Engineer: The target is a STAS domain-containing protein from Acidobacteriota: MPTQITQIDDASGAHTILRIAGSLTLADAELLACICTELQAQRDVHITLDLSDLNFLDSDSAAVLARLKQQHGIALEGVHLLVQQVIDQAEQGQD

The starting binder is a nanobody: QVQLQESGGGLVQAGGSLRLSCAASGRKSAGLLMGWFRQAPGKEREFVAAVTWLLNNTYYADSVKGRFTISRDNAKNTVFLQMNSLKPEDTAVYYCAGIDISTGGSISIREVYWGKGTQVTVSS

Computed backbone of the complex, before any changes:
């Protein structure tokens, strides 16, 4: 199932929500990271990834999300409990 | 309505080189984040490389770093992938992808545009 990314900007342009739906494979997670980095380079924005509609997340993809959170200040919201466990394990592996 | 057309695929010996091209056309074809993905039979689609429109920032999968170079010519709406030191494991259909990255004060729907793919076969 292909990943769907919906971009929602606030009126000021200071905050962007990227809503992620479907399955997030490593290939899609790396593309998402490129999108996040480019948006931050274009202007000084705070990015939130809304993961509430995410159906699948493997450990490699979770590592990409953990690096975005830790290294780029990107917020992760809407994380289902099981997905949170995969992300937590990826963050521990980086310690 | 963006249309992406890949070219440059083919058969090459291991250690050889190929250059892939992807021309973007149609409405709103400028300003896209452009990239390459590949898929071998029976495997999941794999990210290869991407390049941004304004700043030409480049990104590579670890498996291709140092061997592949992505570039773009914004005047021609074309992205290139120079593939050097090719290995049999690089054999795949290579797909061009484009994403409209925009910012504004309203809800935007981001779309991924895909090309039809071009076959790259690396023989040992």
């Amino acid at each position: 199932m292909p990943t769907q990314i919906t971009q929602i900007d606030d009126a000021s342009g200071a905050h962007t929500i990227l809503r992620i739906a479907g399955s997030l494979t490593l290939a899609d997670a790396e593309l998402l990271a490129c999108i996040c980095t480019e948006l931050q380079a274009q202007r000084d924005v705070h990015i939130t990834l809304d993961l509430s509609d995410l159906n699948f997340l493997d450990s490699d993809s979770a590592a990409v999300l953990a690096r975005l959170k830790q290294q780029h200040g990107i917020a992760l919201e809407g994380v289902h409990l099981l997905v949170q466990q995969v992300i937590d394990q990826a963050e521990q592996g980086q310690d | 309505q963006v249309q992406l057309q890949e070219s440059g695929g083919g058969l090459v010996q291991a250690g050889g080189s190929l250059r892939l091209s992807c021309a973007a056309s149609g409405r709103k074809s400028a300003g896209l984040l452009m990239g390459w993905f590949r898929q071998a039979p029976g495997k999941e689609r794999e990210f290869v490389a991407a390049v941004t429109w304004l700043l030409n920032n480049t990104y590579y999968a670890d498996s291709v770093k140092g061997r592949f170079t992505i570039s773009r010519d914004n005047a021609k709406n074309t992205v290139f992938l120079q593939m050097n030191s090719l290995k049999p494991e690089d054999t795949a259909v290579y797909y061009c992808a484009g994403i409209d990255i925009s910012t504004g004060g309203s809800i935007s729907i981001r779309e991924v545009y895909w090309g039809k793919g071009t076959q790259v076969t690396v023989s040992s």

How does it sit?

Analyst: Its framework and loops cover a helical stretch of the target, from A27 to Q42, while CDR3 pairs backbone to backbone with a target strand at I5 and Q7. Numbering is sequential along each chain. Every structure and effect here comes from a computed prediction, not a measurement.

Engineer: With that as the template, what does L55I in CDR2 do?

Analyst: It is expected to hurt. L55 rests against target A41, and with isoleucine no reliable binding pose emerges. Branching closer to the backbone may suit this loop poorly.

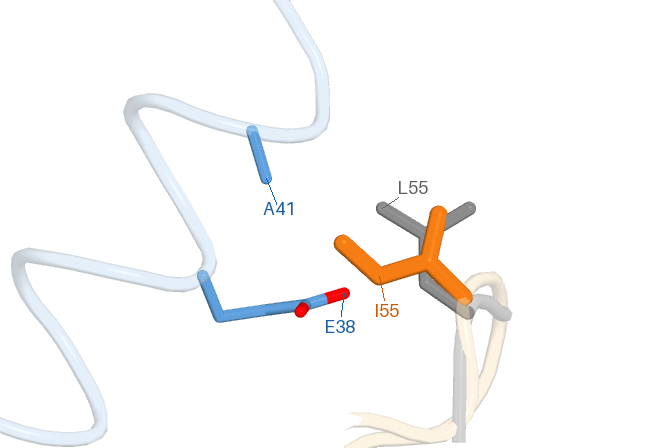
L55I laid onto the earlier design's pose, with the old side chain gray, the new one orange and target E38 and A41 blue. Dashes in these pictures mark polar contacts in a single prediction; the text follows the consensus of the predictions, so the two can differ.

Engineer: What about I99L+R110F in CDR3?

Analyst: The pair is predicted to be damaging. I99 touches target L31 and I35, while R110 lies against target I5 and I35 and hydrogen-bonds to Q7 and the I5 backbone. The new design cannot be placed with confidence, and this result alone cannot separate the swaps.

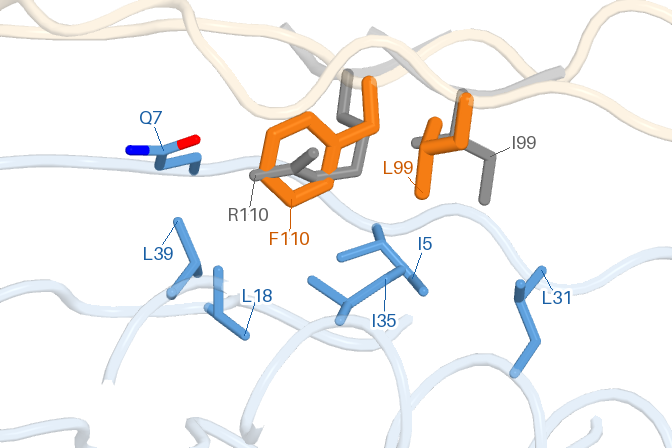
I99L+R110F with target I5, Q7, L31 and I35.

Engineer: And T52K in CDR2?

Analyst: Lysine is expected to hurt. T52 sits against target E38 and hydrogen-bonds to it. Despite the complementary charge, the pose becomes uncertain, perhaps because lysine is too long for the space.

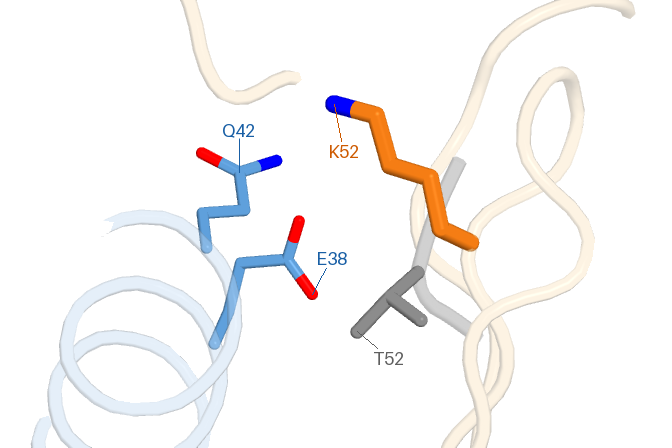
T52K with target E38 and Q42.

Engineer: T52E?

Analyst: That is also predicted to be damaging, again without a dependable pose. Glutamate would put extra bulk and a like charge beside target E38.

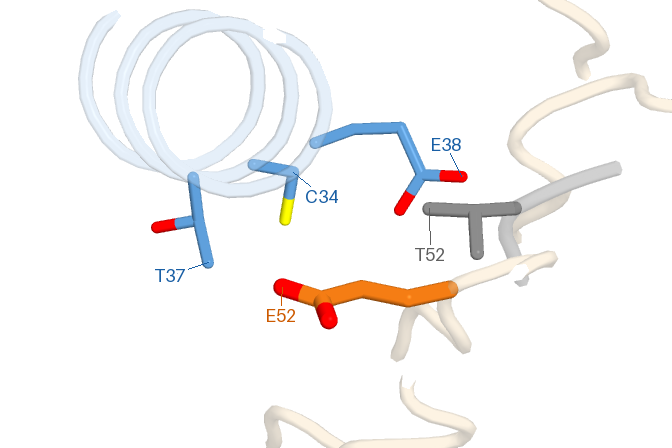
T52E with target C34, T37 and E38.

Engineer: How about T52S?

Analyst: This swap is expected to help greatly, and the design becomes the template. Serine keeps both the contact and the hydrogen bond with target E38. Binder L32 now reaches target I35 and E38, binder F47 trades target A27 for C34, and binder I101 leaves E38. Dropping a methyl while keeping the hydroxyl may let the loops settle better on the helix.

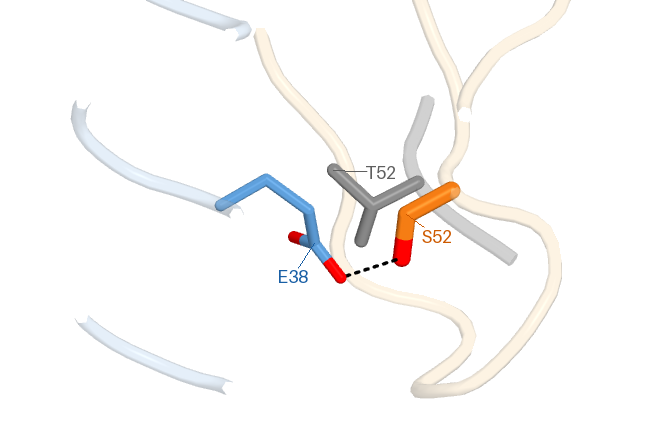
T52S with target E38.

Engineer: What does R110F do alone?

Analyst: It is predicted to be tolerated, so the template stays. Phenylalanine keeps the backbone bond to target I5 and adds packing on Q7, L18 and I35, but cannot hydrogen-bond to Q7. The gain and loss may cancel. This casts suspicion on I99L in the earlier pair, though the template differed.

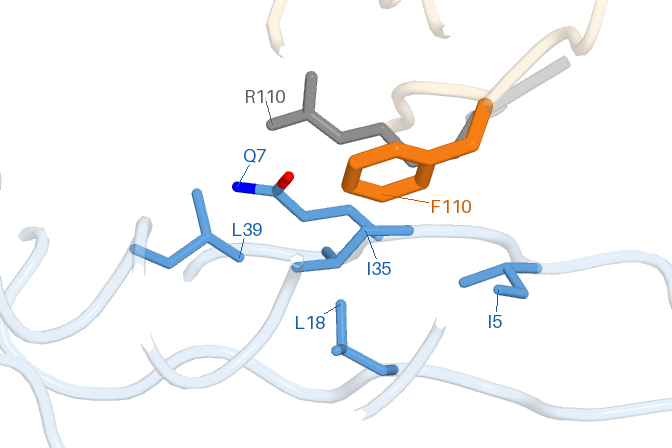
R110F with target I5, Q7, L18 and I35.

Engineer: And L55F?

Analyst: It is expected to hurt, and leucine stays. L55 touches target A41 and Q42 in this template, whereas the ring reaches only Q42. Binder R110 regains target I35, apparently without making up for a poorer fit in CDR2.

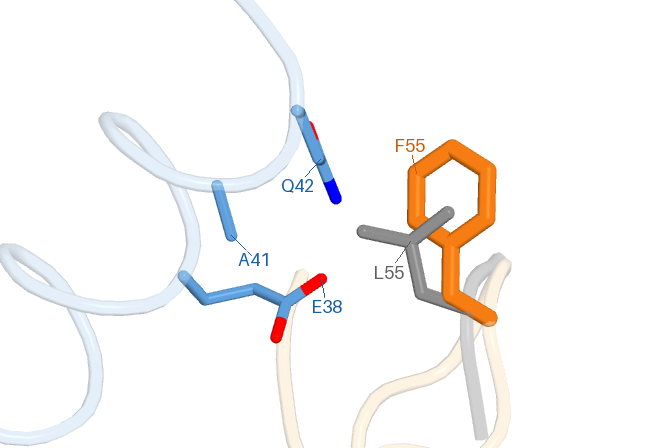
L55F with target E38, A41 and Q42.

Engineer: What happens with L32F in CDR1?

Analyst: It is predicted to be advantageous and joins the template. L32 lies against target I35 and E38, yet F32 has no consistent target contact. Elsewhere, binder I101 gains target E38, binder R110 adds packing on target Q7, and binder I99 loses target L31. The contacts don't clearly explain the benefit, which may be indirect.

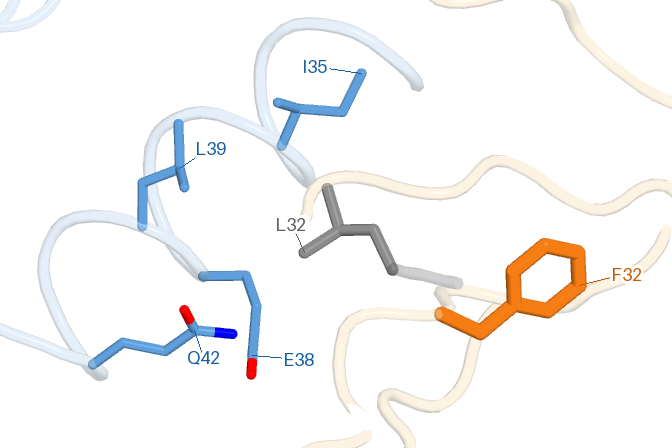
L32F with target I35, E38, L39 and Q42.

Engineer: I107V, in CDR3?

Analyst: The prediction is neutral, and the template keeps isoleucine. Both side chains touch I8 on the target strand, so the extra carbon seems to add little.

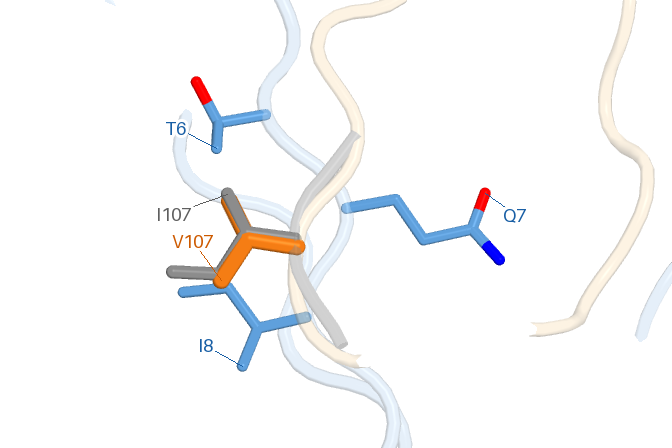
I107V with target T6, Q7 and I8.

Engineer: How does R110Y+V112L fare?

Analyst: Together these CDR3 swaps are expected to help, and both enter the template. Y110 keeps arginine's packing and hydrogen bonds with target I5 and Q7 while adding L18 and I35. L112 rests on target L31, which valine only grazes. Tyrosine offers a ring with a polar tip and leucine a longer nonpolar reach, but neither can be credited separately.

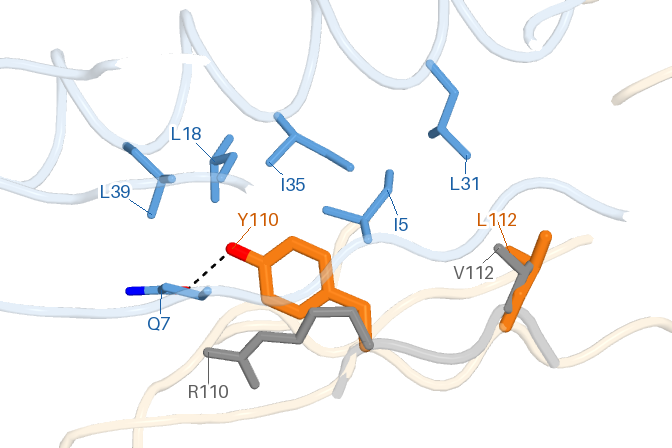
R110Y+V112L with target I5, Q7, L18, L31 and I35.

Engineer: What about W53P+I101R, in CDR2 and CDR3?

Analyst: The combination is predicted to be tolerated and isn't carried forward. Neither residue at binder position 53 steadily touches the target. I101 covers target I35, E38 and L39, whereas R101 hydrogen-bonds to target Q7. Binder F32 takes over the vacated patch, which may compensate. Binder I107, I109 and Y110 lose their respective contacts with target I8, Q4 and L18.

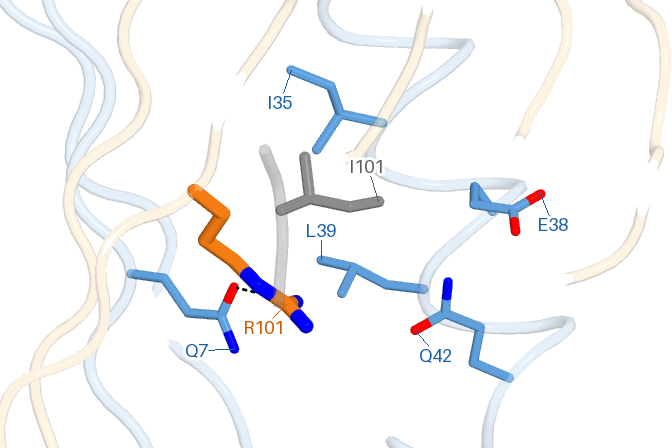
I101R with target Q7, I35, E38 and L39.

Engineer: And S108L in CDR3?

Analyst: Leucine here is predicted to be damaging, so serine stays. The backbone hydrogen bond to target Q7 survives, but binder I101 loses target L39 and binder Y110 loses target L18. The cost may lie in disturbed packing nearby.

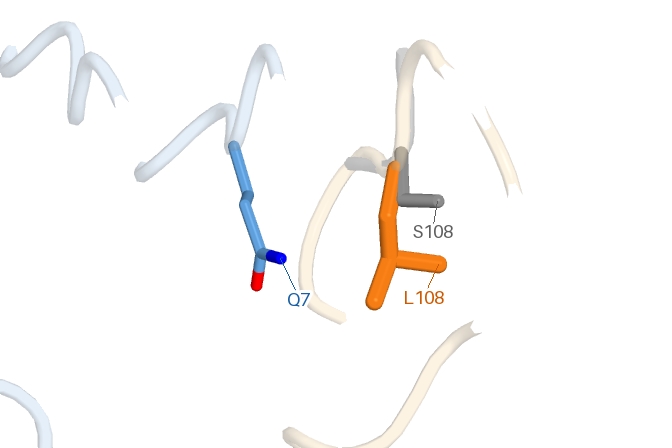
S108L with target Q7.

Engineer: What does G31L+I107V do?

Analyst: No real change is expected, and the template stands. Binder position 31, in CDR1, has no lasting target contact either way. V107 leaves target I8 and only brushes T6 and Q7. Binder F32 replaces I101 on target I35, E38 and L39, suggesting that either can cover this patch.

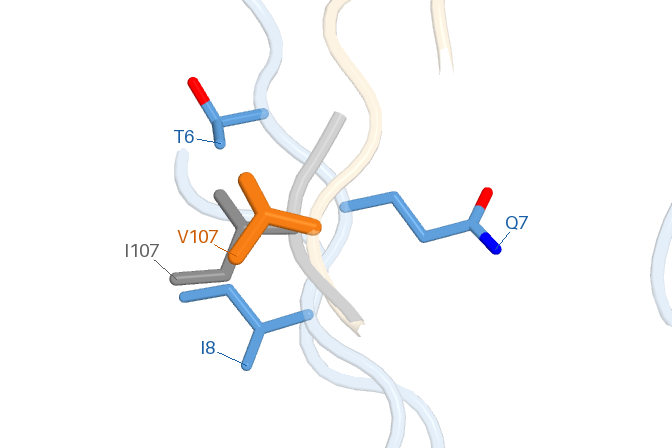
I107V with target T6, Q7 and I8.

Engineer: And I101R by itself?

Analyst: It is predicted to be tolerated, without displacing the template. Arginine gives up isoleucine's packing and merely skims target Q7, L39 and Q42. Binder F32 again fills in on the helix, and the same strand contacts disappear as with W53P+I101R. That suggests W53P matters little in that pair.

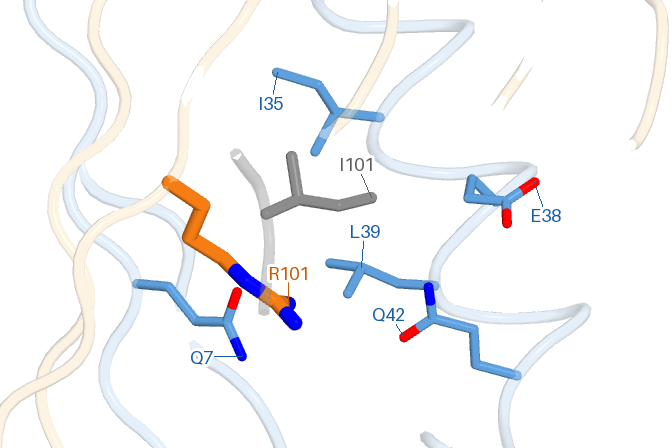
I101R with target Q7, I35, E38, L39 and Q42.

Engineer: How about L54S+Y59Q in CDR2?

Analyst: This pair is expected to hurt badly and is dropped. L54 leans on target Q42, while Y59 lies over target C34 and T37 and hydrogen-bonds to E38. Serine makes no stable contact, and glutamine hardly reaches C34 and T37. Binder L55 also comes off target A41 and Q42, and binder Y110 off target L18. Smaller, polar side chains seem to loosen CDR2's hold on the helix, though each swap's share is unknown.

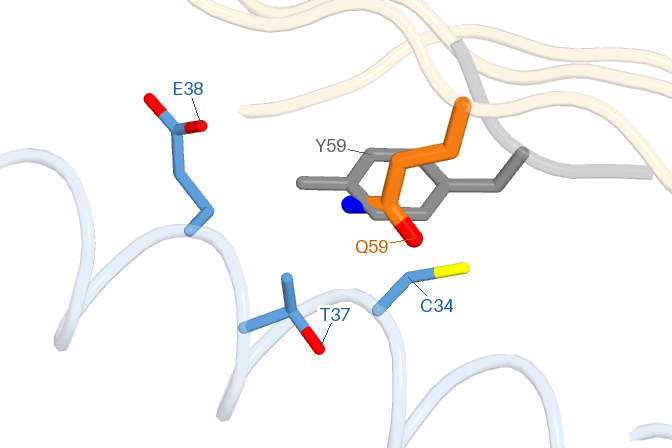
Y59Q with target C34, T37 and E38.

Engineer: What about I101R+S108L?

Analyst: Together they are predicted to be tolerated, leaving the template as it is. R101 hydrogen-bonds to target Q7, and L108 packs against Q7 while keeping its backbone bond. Binder F32 covers the helix patch, with the same strand losses as for I101R alone. The cost of S108L thus seems to depend on its surroundings, perhaps because arginine has already rearranged the packing it would disturb.

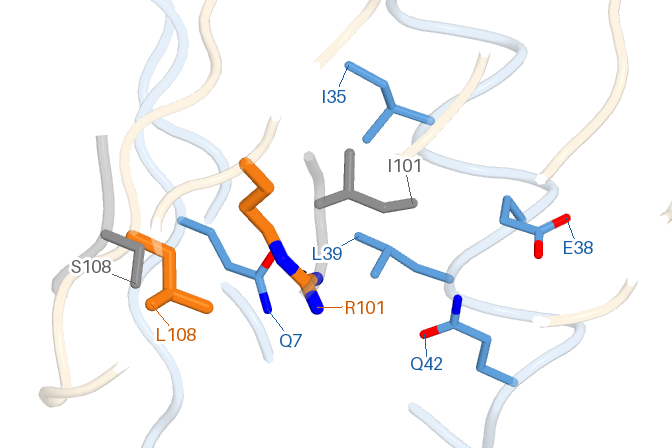
I101R+S108L with target Q7, I35, E38 and L39.

Engineer: Y59F?

Analyst: That swap is expected to make little difference, and tyrosine stays. The ring still covers target C34 and T37. The hydrogen bond to target E38 goes, while binder L33 and L55 gain contact with that residue. The ring appears to matter more than its hydroxyl.

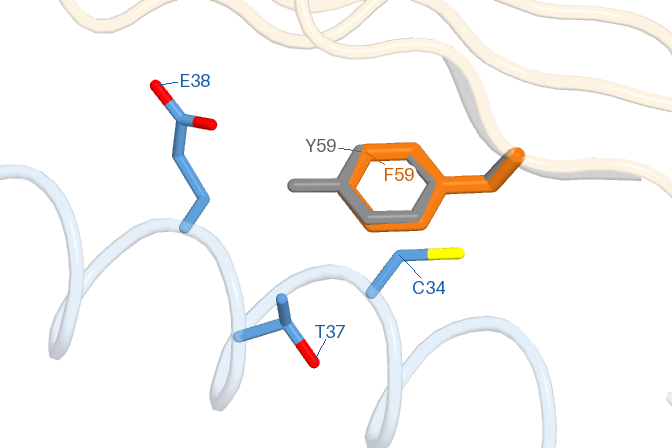
Y59F with target C34, T37 and E38.

Engineer: What does S108Q do?

Analyst: Glutamine is predicted to be tolerated but isn't adopted. It makes the same backbone hydrogen bond to target Q7 as serine, an interaction that needs no particular side chain.

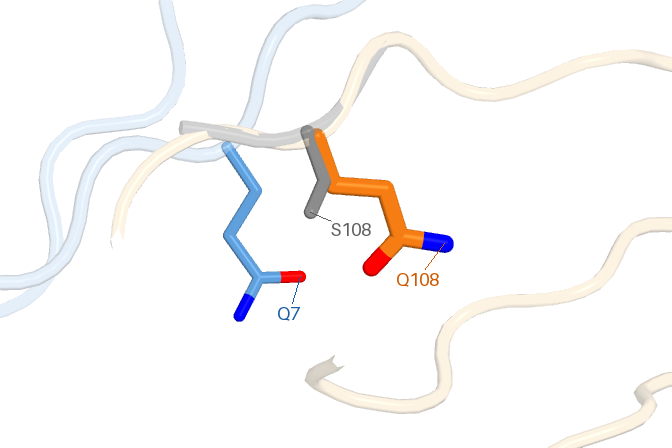
S108Q with target Q7.

Engineer: And L55F+G105Q?

Analyst: The pair is predicted to be damaging, so the template holds. F55 touches target A41 and Q42 as leucine does, and CDR3 position 105 only grazes target D9 either way. These contacts don't explain the drop, although it agrees with the result for L55F alone.

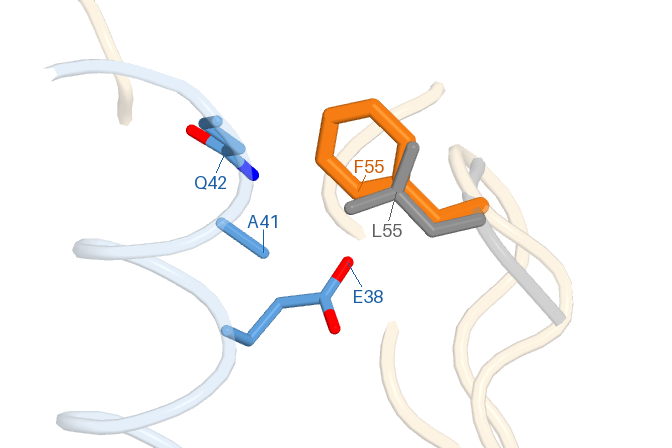
L55F with target E38, A41 and Q42.

Engineer: Which design comes out best overall?

Analyst: The one carrying L32F+T52S+R110Y+V112L, which is predicted to be far better than the start and has a confidently modelled interface. Its sequence is: QVQLQESGGGLVQAGGSLRLSCAASGRKSAGFLMGWFRQAPGKEREFVAAVSWLLNNTYYADSVKGRFTISRDNAKNTVFLQMNSLKPEDTAVYYCAGIDISTGGSISIYELYWGKGTQVTVSS

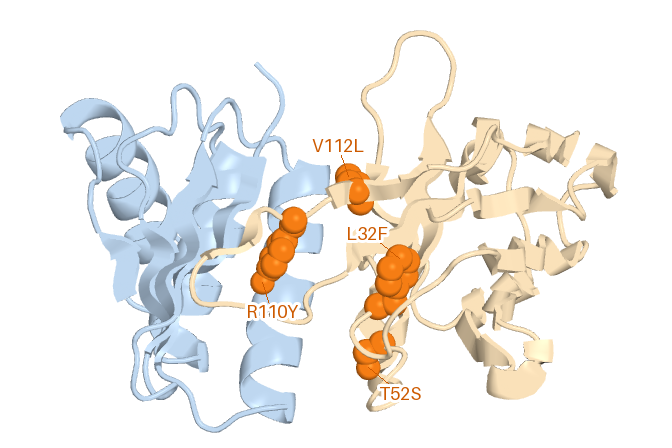
The whole final complex, with the target pale blue, the binder pale orange and the side chains that differ from the start as orange spheres.

Engineer: So what does this target want from a binder?

Analyst: On the helix, the predictions favor a small hydroxyl side chain at binder position 52, facing target E38. Serine there is the clearest single gain. Around it they favor nonpolar cover: binder L54 and L55 over target A41 and Q42, and an aromatic ring at 59 over target C34 and T37. Phenylalanine is preferred to leucine at binder position 32, and either it or I101 can cover target I35, E38 and L39. Framework F37 and F47 cover the helix's earlier turns.

Along the strand, they favor backbone pairing of binder 106, 108 and 110 with target D9, Q7 and I5. Binder Y110, bridging strand and helix, is favored together with L112 on target L31. Binder position 107 accepts isoleucine or valine, and 108 serine or glutamine.

In the binder, the predictions argue against long charged residues at 52, isoleucine or phenylalanine at 55, I99L combined with R110F, and leucine at 108 while 101 is isoleucine. Above all, they disfavor replacing L54 and Y59 together with smaller polar residues.